# Shaping a minibinder against RusA

The target is endodeoxyribonuclease RusA from Sphingomonadaceae.

Target sequence: MTPLSLPWPPKELNPNSTAPLRAKMSAKKSYRELCWGLSLSRKGSVPDGPLRLILTFCPPDRRARDDDNMLASFKHGRDGLALALGINDGRFRTSFTVGDVVPGGAVLVEVEPA

Starting minibinder: QNEPREVSRRTFRRVLRRELRKHPEYRDASLAEFRRAEAAGEAGWIRIKRRFFALHQGRYQIIPLN

Modelled complex:
Amino acid sequence: MTPLSLPWPPKELNPNSTAPLRAKMSAKKSYRELCWGLSLSRKGSVPDGPLRLILTFCPPDRRARDDDNMLASFKHGRDGLALALGINDGRFRTSFTVGDVVPGGAVLVEVEPA
Amino acid sequence: QNEPREVSRRTFRRVLRRELRKHPEYRDASLAEFRRAEAAGEAGWIRIKRRFFALHQGRYQIIPLN
Repeated sequence: MTPLSLPWPPKELNPNSTAPLRAKMSAKKSYRELCWGLSLSRKGSVPDGPLRLILTFCPPDRRARDDDNMLASFKHGRDGLALALGINDGRFRTSFTVGDVVPGGAVLVEVEPA
Repeated sequence: QNEPREVSRRTFRRVLRRELRKHPEYRDASLAEFRRAEAAGEAGWIRIKRRFFALHQGRYQIIPLN
């Protein structure tokens, strides 16, 4: 499966965000739907059985970032990805790394047999 | 069945403008934010009804939603 590139999570989704609740809820829904739509091209490419989800977080700049906050910010994008691929949380284990800075940021996704 | 369609920037802009004429309630805030993101080389997206118009890493995609 060719790696999939998803957009960096909106800042409203960072656990430290002070955005109003309405804006956070809107960002969660929008990001989940976007990641769902972007992942549909990979439906049917997923192997049967246990899976490993490999995430590479490529930040938009050099600011120091908390790994837990990056994962939390991506949560709803991951939900969209899983829905598009037809997989549930029980089928995969997740690993992640922090990659190079790229303009605008990205979250790279690979799915492989566990 | 949904499937992302990658298009040229010209096609993307043409289809986006057409949809915004049909649905002007999406025009002001969403378009301004998208243009800012595009100018900054960042990801940007606009949902208009059942479609996402997305830019990410220089790729323009139109994504139908059901």

All structures and effects described here are computational predictions, evaluated at the binding interface rather than measured.

## The strands facing the target helix

The first step is R51L, on the binder's second strand. Compared with the starting design, it produces much tighter predicted binding. Neither side chain makes steady contact with the target, but the pose shifts. Binder W45 gains a hydrogen bond to the backbone of target S30 and packing against E33, while binder F52 reaches target W36. In exchange, W45 leaves target P7 and P10, and binder P4 leaves target L38. The benefit appears indirect, perhaps arising from how the strands settle. This variant becomes the template, the best design so far, on which the next mutation is made.

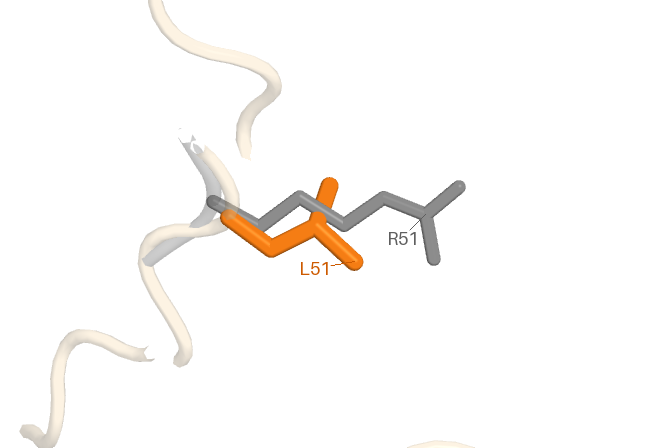
R51L, with the old binder laid onto the new pose and no target residue close enough to draw; close-ups show the old side chain in gray, the new one in orange and target residues in blue. Each close-up shows one of several predicted models, with close polar atoms joined by dashes; the text goes by what most predictions agree on, which may be fewer bonds.

The predicted affinity conferred by W45Q, on the first strand, trails far behind that of the template. Tryptophan lies against S30, E33 and L34 of the target helix and hydrogen-bonds to S30. With glutamine, no reliable pose emerges. Glutamine can still form hydrogen bonds, so the loss of the broad aromatic surface is a plausible cause. W45 stays.

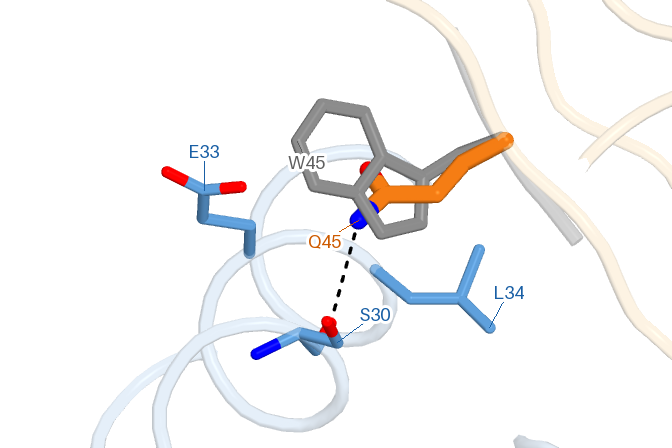
W45Q beside target S30, E33 and L34.

## Around target L40

The I63L variant, altered on the third strand, is judged far worse than the template in predicted binding. Isoleucine rests against target L40, whereas the leucine variant cannot be placed with confidence. The two residues are isomers, which points to shape: isoleucine branches at the beta carbon, a geometry that suits strands, and leucine branches one carbon farther out.

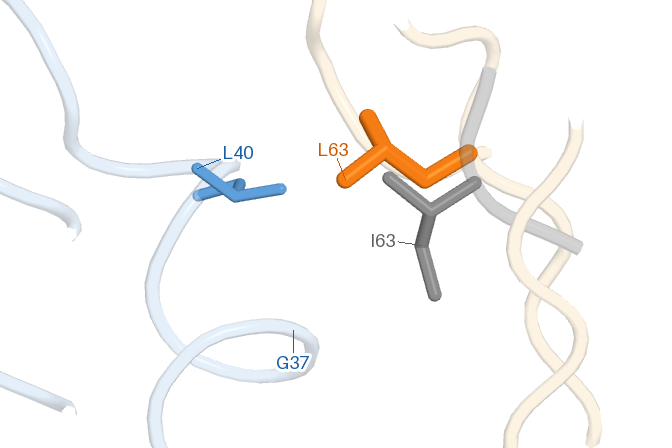
I63L with target G37 and L40.

The binder bearing N2L is predicted to engage the target far less tightly than the template does. In the N-terminal loop, asparagine lies against target L40. Leucine might seem a natural partner for another leucine, yet it makes no lasting contact, and binder A54 also loses its packing on target L38. A hydrophobic side chain offers little if the loop does not hold it in place.

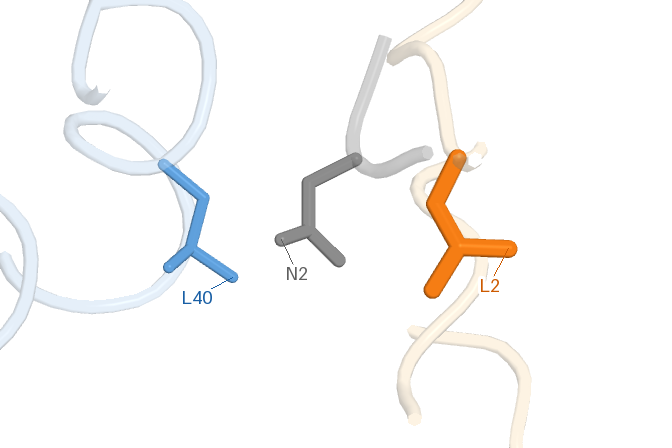
N2L near target L40.

I63V, when compared with the template, produces much looser predicted binding. Valine keeps the beta branch but is one carbon smaller. It only grazes target G37 and L40, and binder N2 loses its contact with L40 too. Taken with I63L, this suggests that the position needs both the shape and the reach of isoleucine.

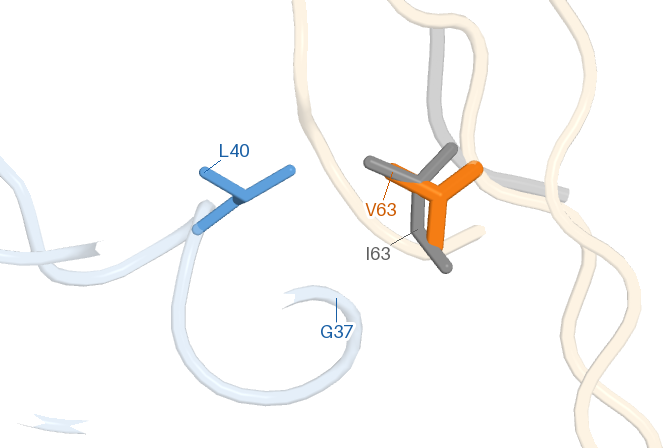
I63V with target G37 and L40.

## From target S5 to the helix face

The affinity computed for H56A, on the second strand, falls far below that of the template. Histidine hydrogen-bonds to target S5 and to the backbone of L6, while packing against S5, L6, P7 and L38. Alanine has neither the ring nor the polar atoms for these tasks, and the variant has no dependable pose.

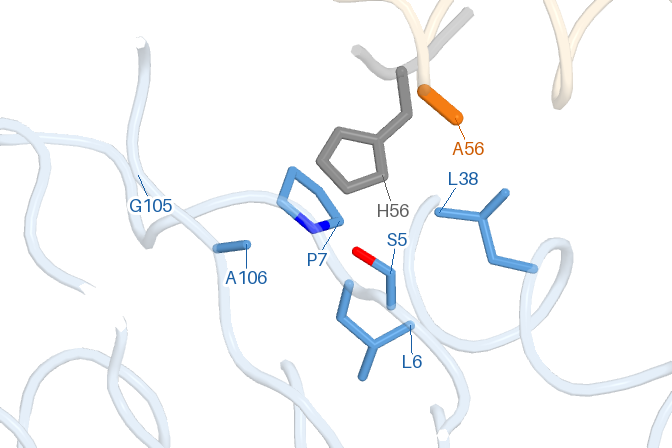
H56A among target S5, L6, P7, L38, G105 and A106.

The W45Y variant is assessed next, and its predicted binding is better than the template's. Tyrosine preserves the packing against target S30, E33 and L34. It gives up the hydrogen bonds to S30 and forms one with E33, whose carboxylate is a good acceptor for a phenolic hydroxyl. Binder A54 loses its packing on target L38. Keeping an aromatic face while changing the polar partner seems a favorable trade, and the template now carries R51L and W45Y.

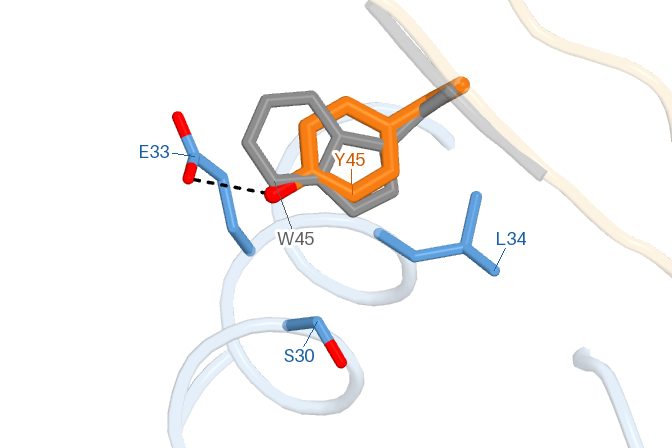
W45Y against target S30, E33 and L34.

The binder bearing R17A is expected to engage the target about as tightly as the template does. Position 17 lies in the binder's first helix, where neither residue has a steady contact with the target. Both arginine and alanine suit helices, so a neutral result is reasonable. The template keeps R17.

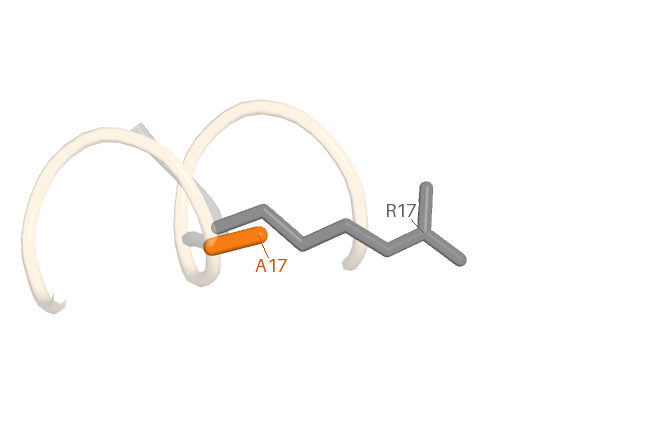
R17A, with no target residue near enough to be drawn.

Y45R produces far looser predicted binding than the template. Tyrosine's packing on target S30, E33 and L34 and its hydrogen bond to E33 give way to a complex with no trustworthy pose. Arginine could in principle pair with E33, but that possibility does not rescue it. Both aromatic residues tried here are accommodated and both flexible polar ones are not, which suggests that the ring matters most.

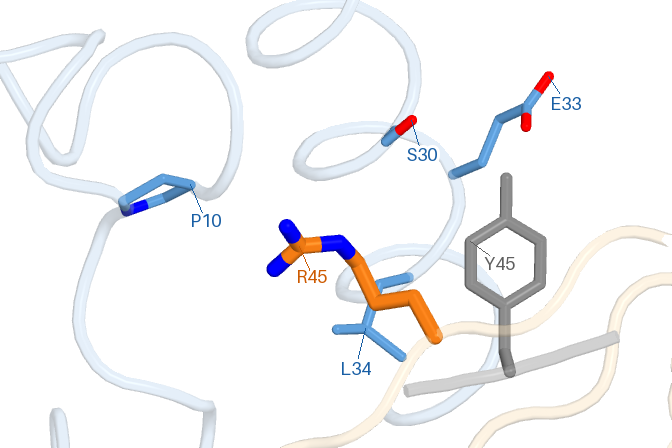
Y45R with target P10, S30, E33 and L34.

The modelled affinity with A54I, on the second strand, is far below that of the template. Alanine only brushes target L34 and L38. Isoleucine packs against both, but the pose shifts. Binder Y45 loses its hydrogen bond to target E33, and binder P4 and A43 lose target S41 and P7, respectively. New contacts form between Y45 and target P10 and between I63 and target G37, along with a salt bridge from binder R47 to E33. The larger side chain probably displaces the binder from a better overall fit, so A54 stays.

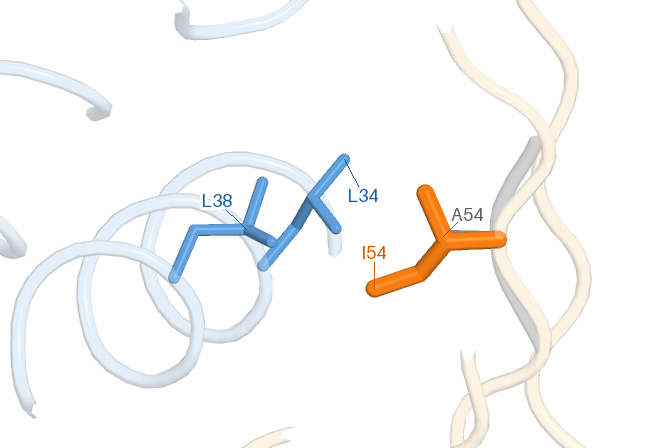
A54I beside target L34 and L38, with the old binder laid onto the new pose.

The F52Y variant, also on the second strand, is judged much worse than the template in predicted binding. Phenylalanine lies on target E33, W36 and G37, where glycine's lack of a side chain lets a ring approach the helix closely. Adding just a hydroxyl leaves the pose uncertain. The site may lack room for that group, or a partner to satisfy it. Tyrosine's suitability at position 45 does not carry over to another aromatic position.

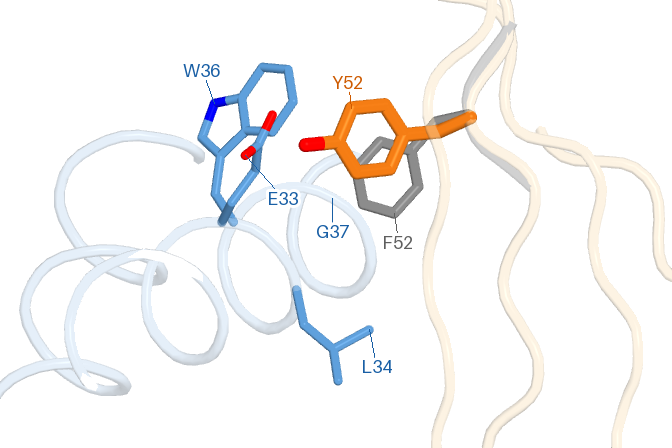
F52Y with target E33, L34, W36 and G37, the variant laid onto the template's pose.

## The periphery and the L38 patch

The binder bearing Q57D is predicted to hold the target far less tightly than the template does. From the loop after the second strand, glutamine hydrogen-bonds to target S5. Aspartate, shorter and negatively charged, hardly reaches that residue. Binder R47 gains a salt bridge to target E33, and H56 gains a hydrogen bond to the backbone of S5, but these do not compensate. Glutamine's length or its neutral amide may be what counts.

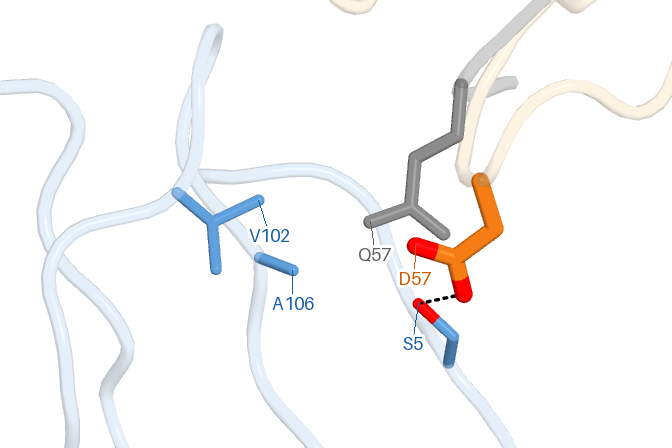
Q57D near target S5, V102 and A106.

R35L, in the binder's second helix, produces tighter predicted binding than the template. Neither arginine nor leucine is in steady contact with the target, so the contacts do not explain the gain. An effect on the binder's own fold is conceivable but unproven. R35L joins R51L and W45Y in the template.

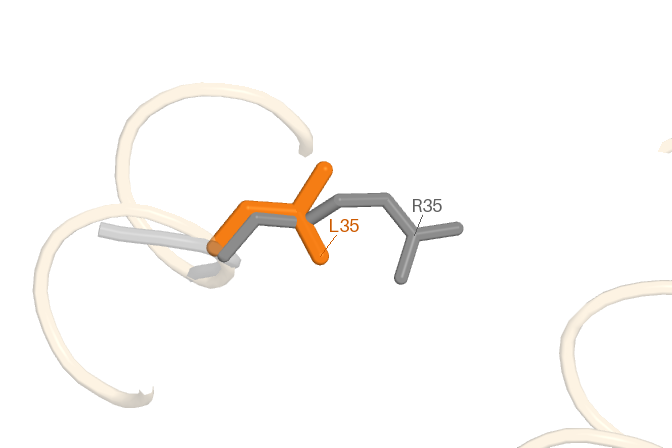
R35L, with no target residue within drawing distance.

The predicted affinity conferred by A54S trails that of the template. In this template, alanine packs against target L38, while serine makes only glancing contact with L34 and L38. A hydroxyl is probably a poor match for two leucines. Together with A54I, the step suggests that position 54 should be both small and nonpolar.

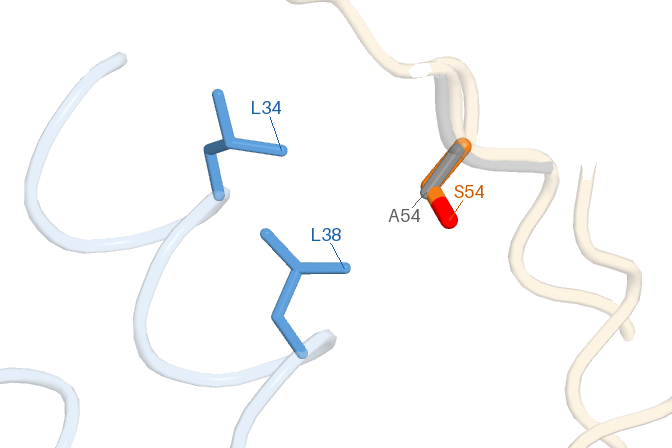
A54S beside target L34 and L38.

I63V is now assessed against the updated template, and its predicted binding is judged worse. Here isoleucine packs against target L38, whereas valine packs against L40. The penalty is milder than before, possibly because valine now makes a proper contact, but isoleucine is preferred in both backgrounds.

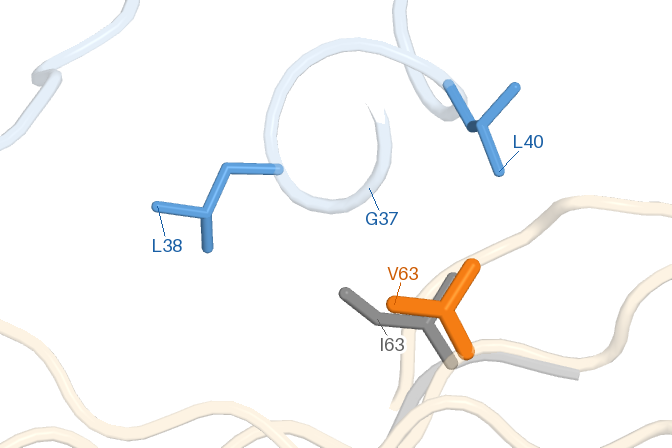
I63V with target G37, L38 and L40.

## Along the binder's second strand

The binder bearing H56I is expected to engage the target much less tightly than the template does. Isoleucine packs against target L6, P7 and L38, but it cannot make histidine's hydrogen bonds to S5 and the L6 backbone. Binder A43 also loses contact with target P7. Nonpolar packing alone appears insufficient here.

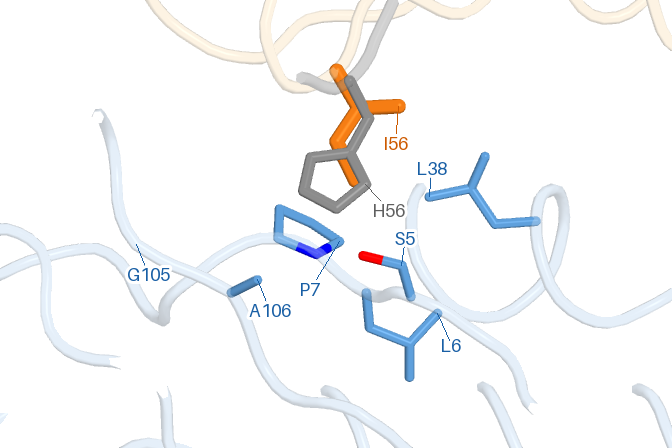
H56I among target S5, L6, P7, L38, G105 and A106.

F52N, when compared with the template, produces far looser predicted binding. Phenylalanine spans target E33, L34, W36 and G37, and with asparagine no convincing pose is found. A small amide cannot cover the same surface. As with F52Y, the result fits a site that prefers an entirely nonpolar ring.

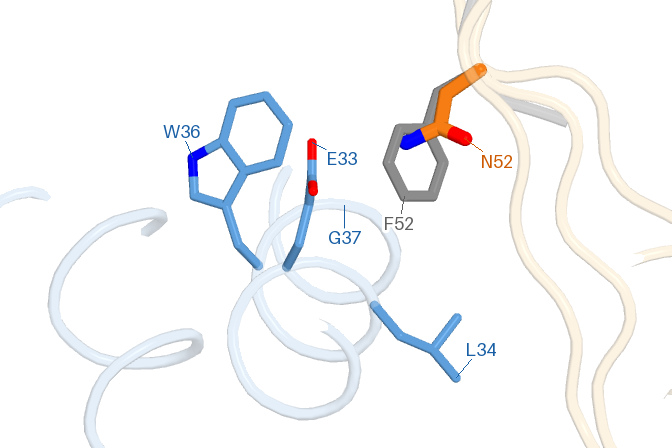
F52N with target E33, L34, W36 and G37, the variant laid onto the template's pose.

The affinity predicted for H56Y falls far short of the template's. Histidine's packing on target S5, L6 and P7 and its hydrogen bonds to S5 and L6 give way to an unresolved pose. Tyrosine has a ring and a polar group, but it is longer and places that group differently. Considering alanine, isoleucine and tyrosine together, the site seems to need histidine's compact combination of packing and hydrogen bonding.

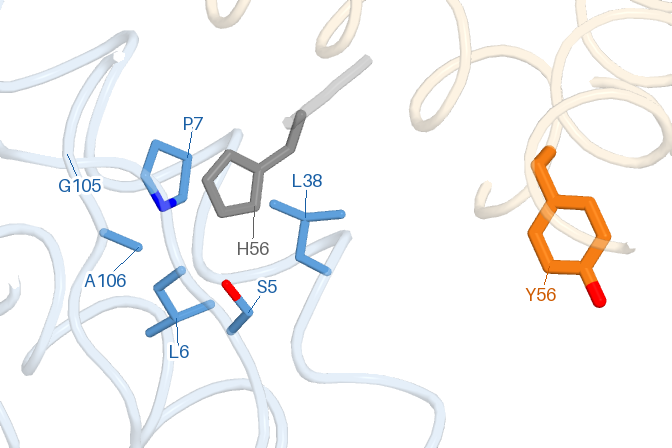
H56Y with target S5, L6, P7, L38, G105 and A106, the variant laid onto the template's pose.

## What RusA asks of a binder

The best design overall carries R35L, W45Y and R51L. It is predicted to bind far better than the starting design, and its interface is modelled with confidence.

Final sequence: QNEPREVSRRTFRRVLRRELRKHPEYRDASLAEFLRAEAAGEAGYIRIKRLFFALHQGRYQIIPLN

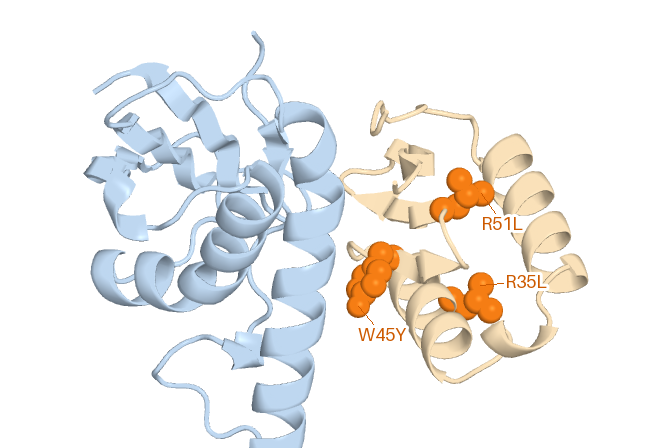
The final complex, with the target in pale blue, the binder in pale orange and the side chains that differ from the start as orange spheres.

The predictions favor a binder that lays its strands against the target helix from S30 to S41. Position 45 needs an aromatic ring over target S30, E33 and L34, preferably tyrosine with its hydrogen bond to E33. Position 52 prefers phenylalanine against target E33, L34, W36 and G37. Near target L38, the preferred residues are a small, nonpolar alanine at 54 and isoleucine at 63.

At the target's N-terminal strand, the predictions favor polar groups with the right reach: binder H56 bonding to S5 and the L6 backbone, and binder Q57 bonding to S5. Loop contacts complete the interface, with binder N2, P4, A43 and L65 resting on target L40, S41, P7 and W36, respectively. Away from direct contact, leucine is favored over arginine at binder positions 35 and 51, although removing the arginine at 17 makes little difference.

The predictions argue against flexible polar residues at 45, polar groups at 52, added bulk or polarity at 54, and trading histidine's hydrogen bonds at 56 for packing alone. They also disfavor leucine at 2, aspartate at 57, and even close relatives of isoleucine at 63.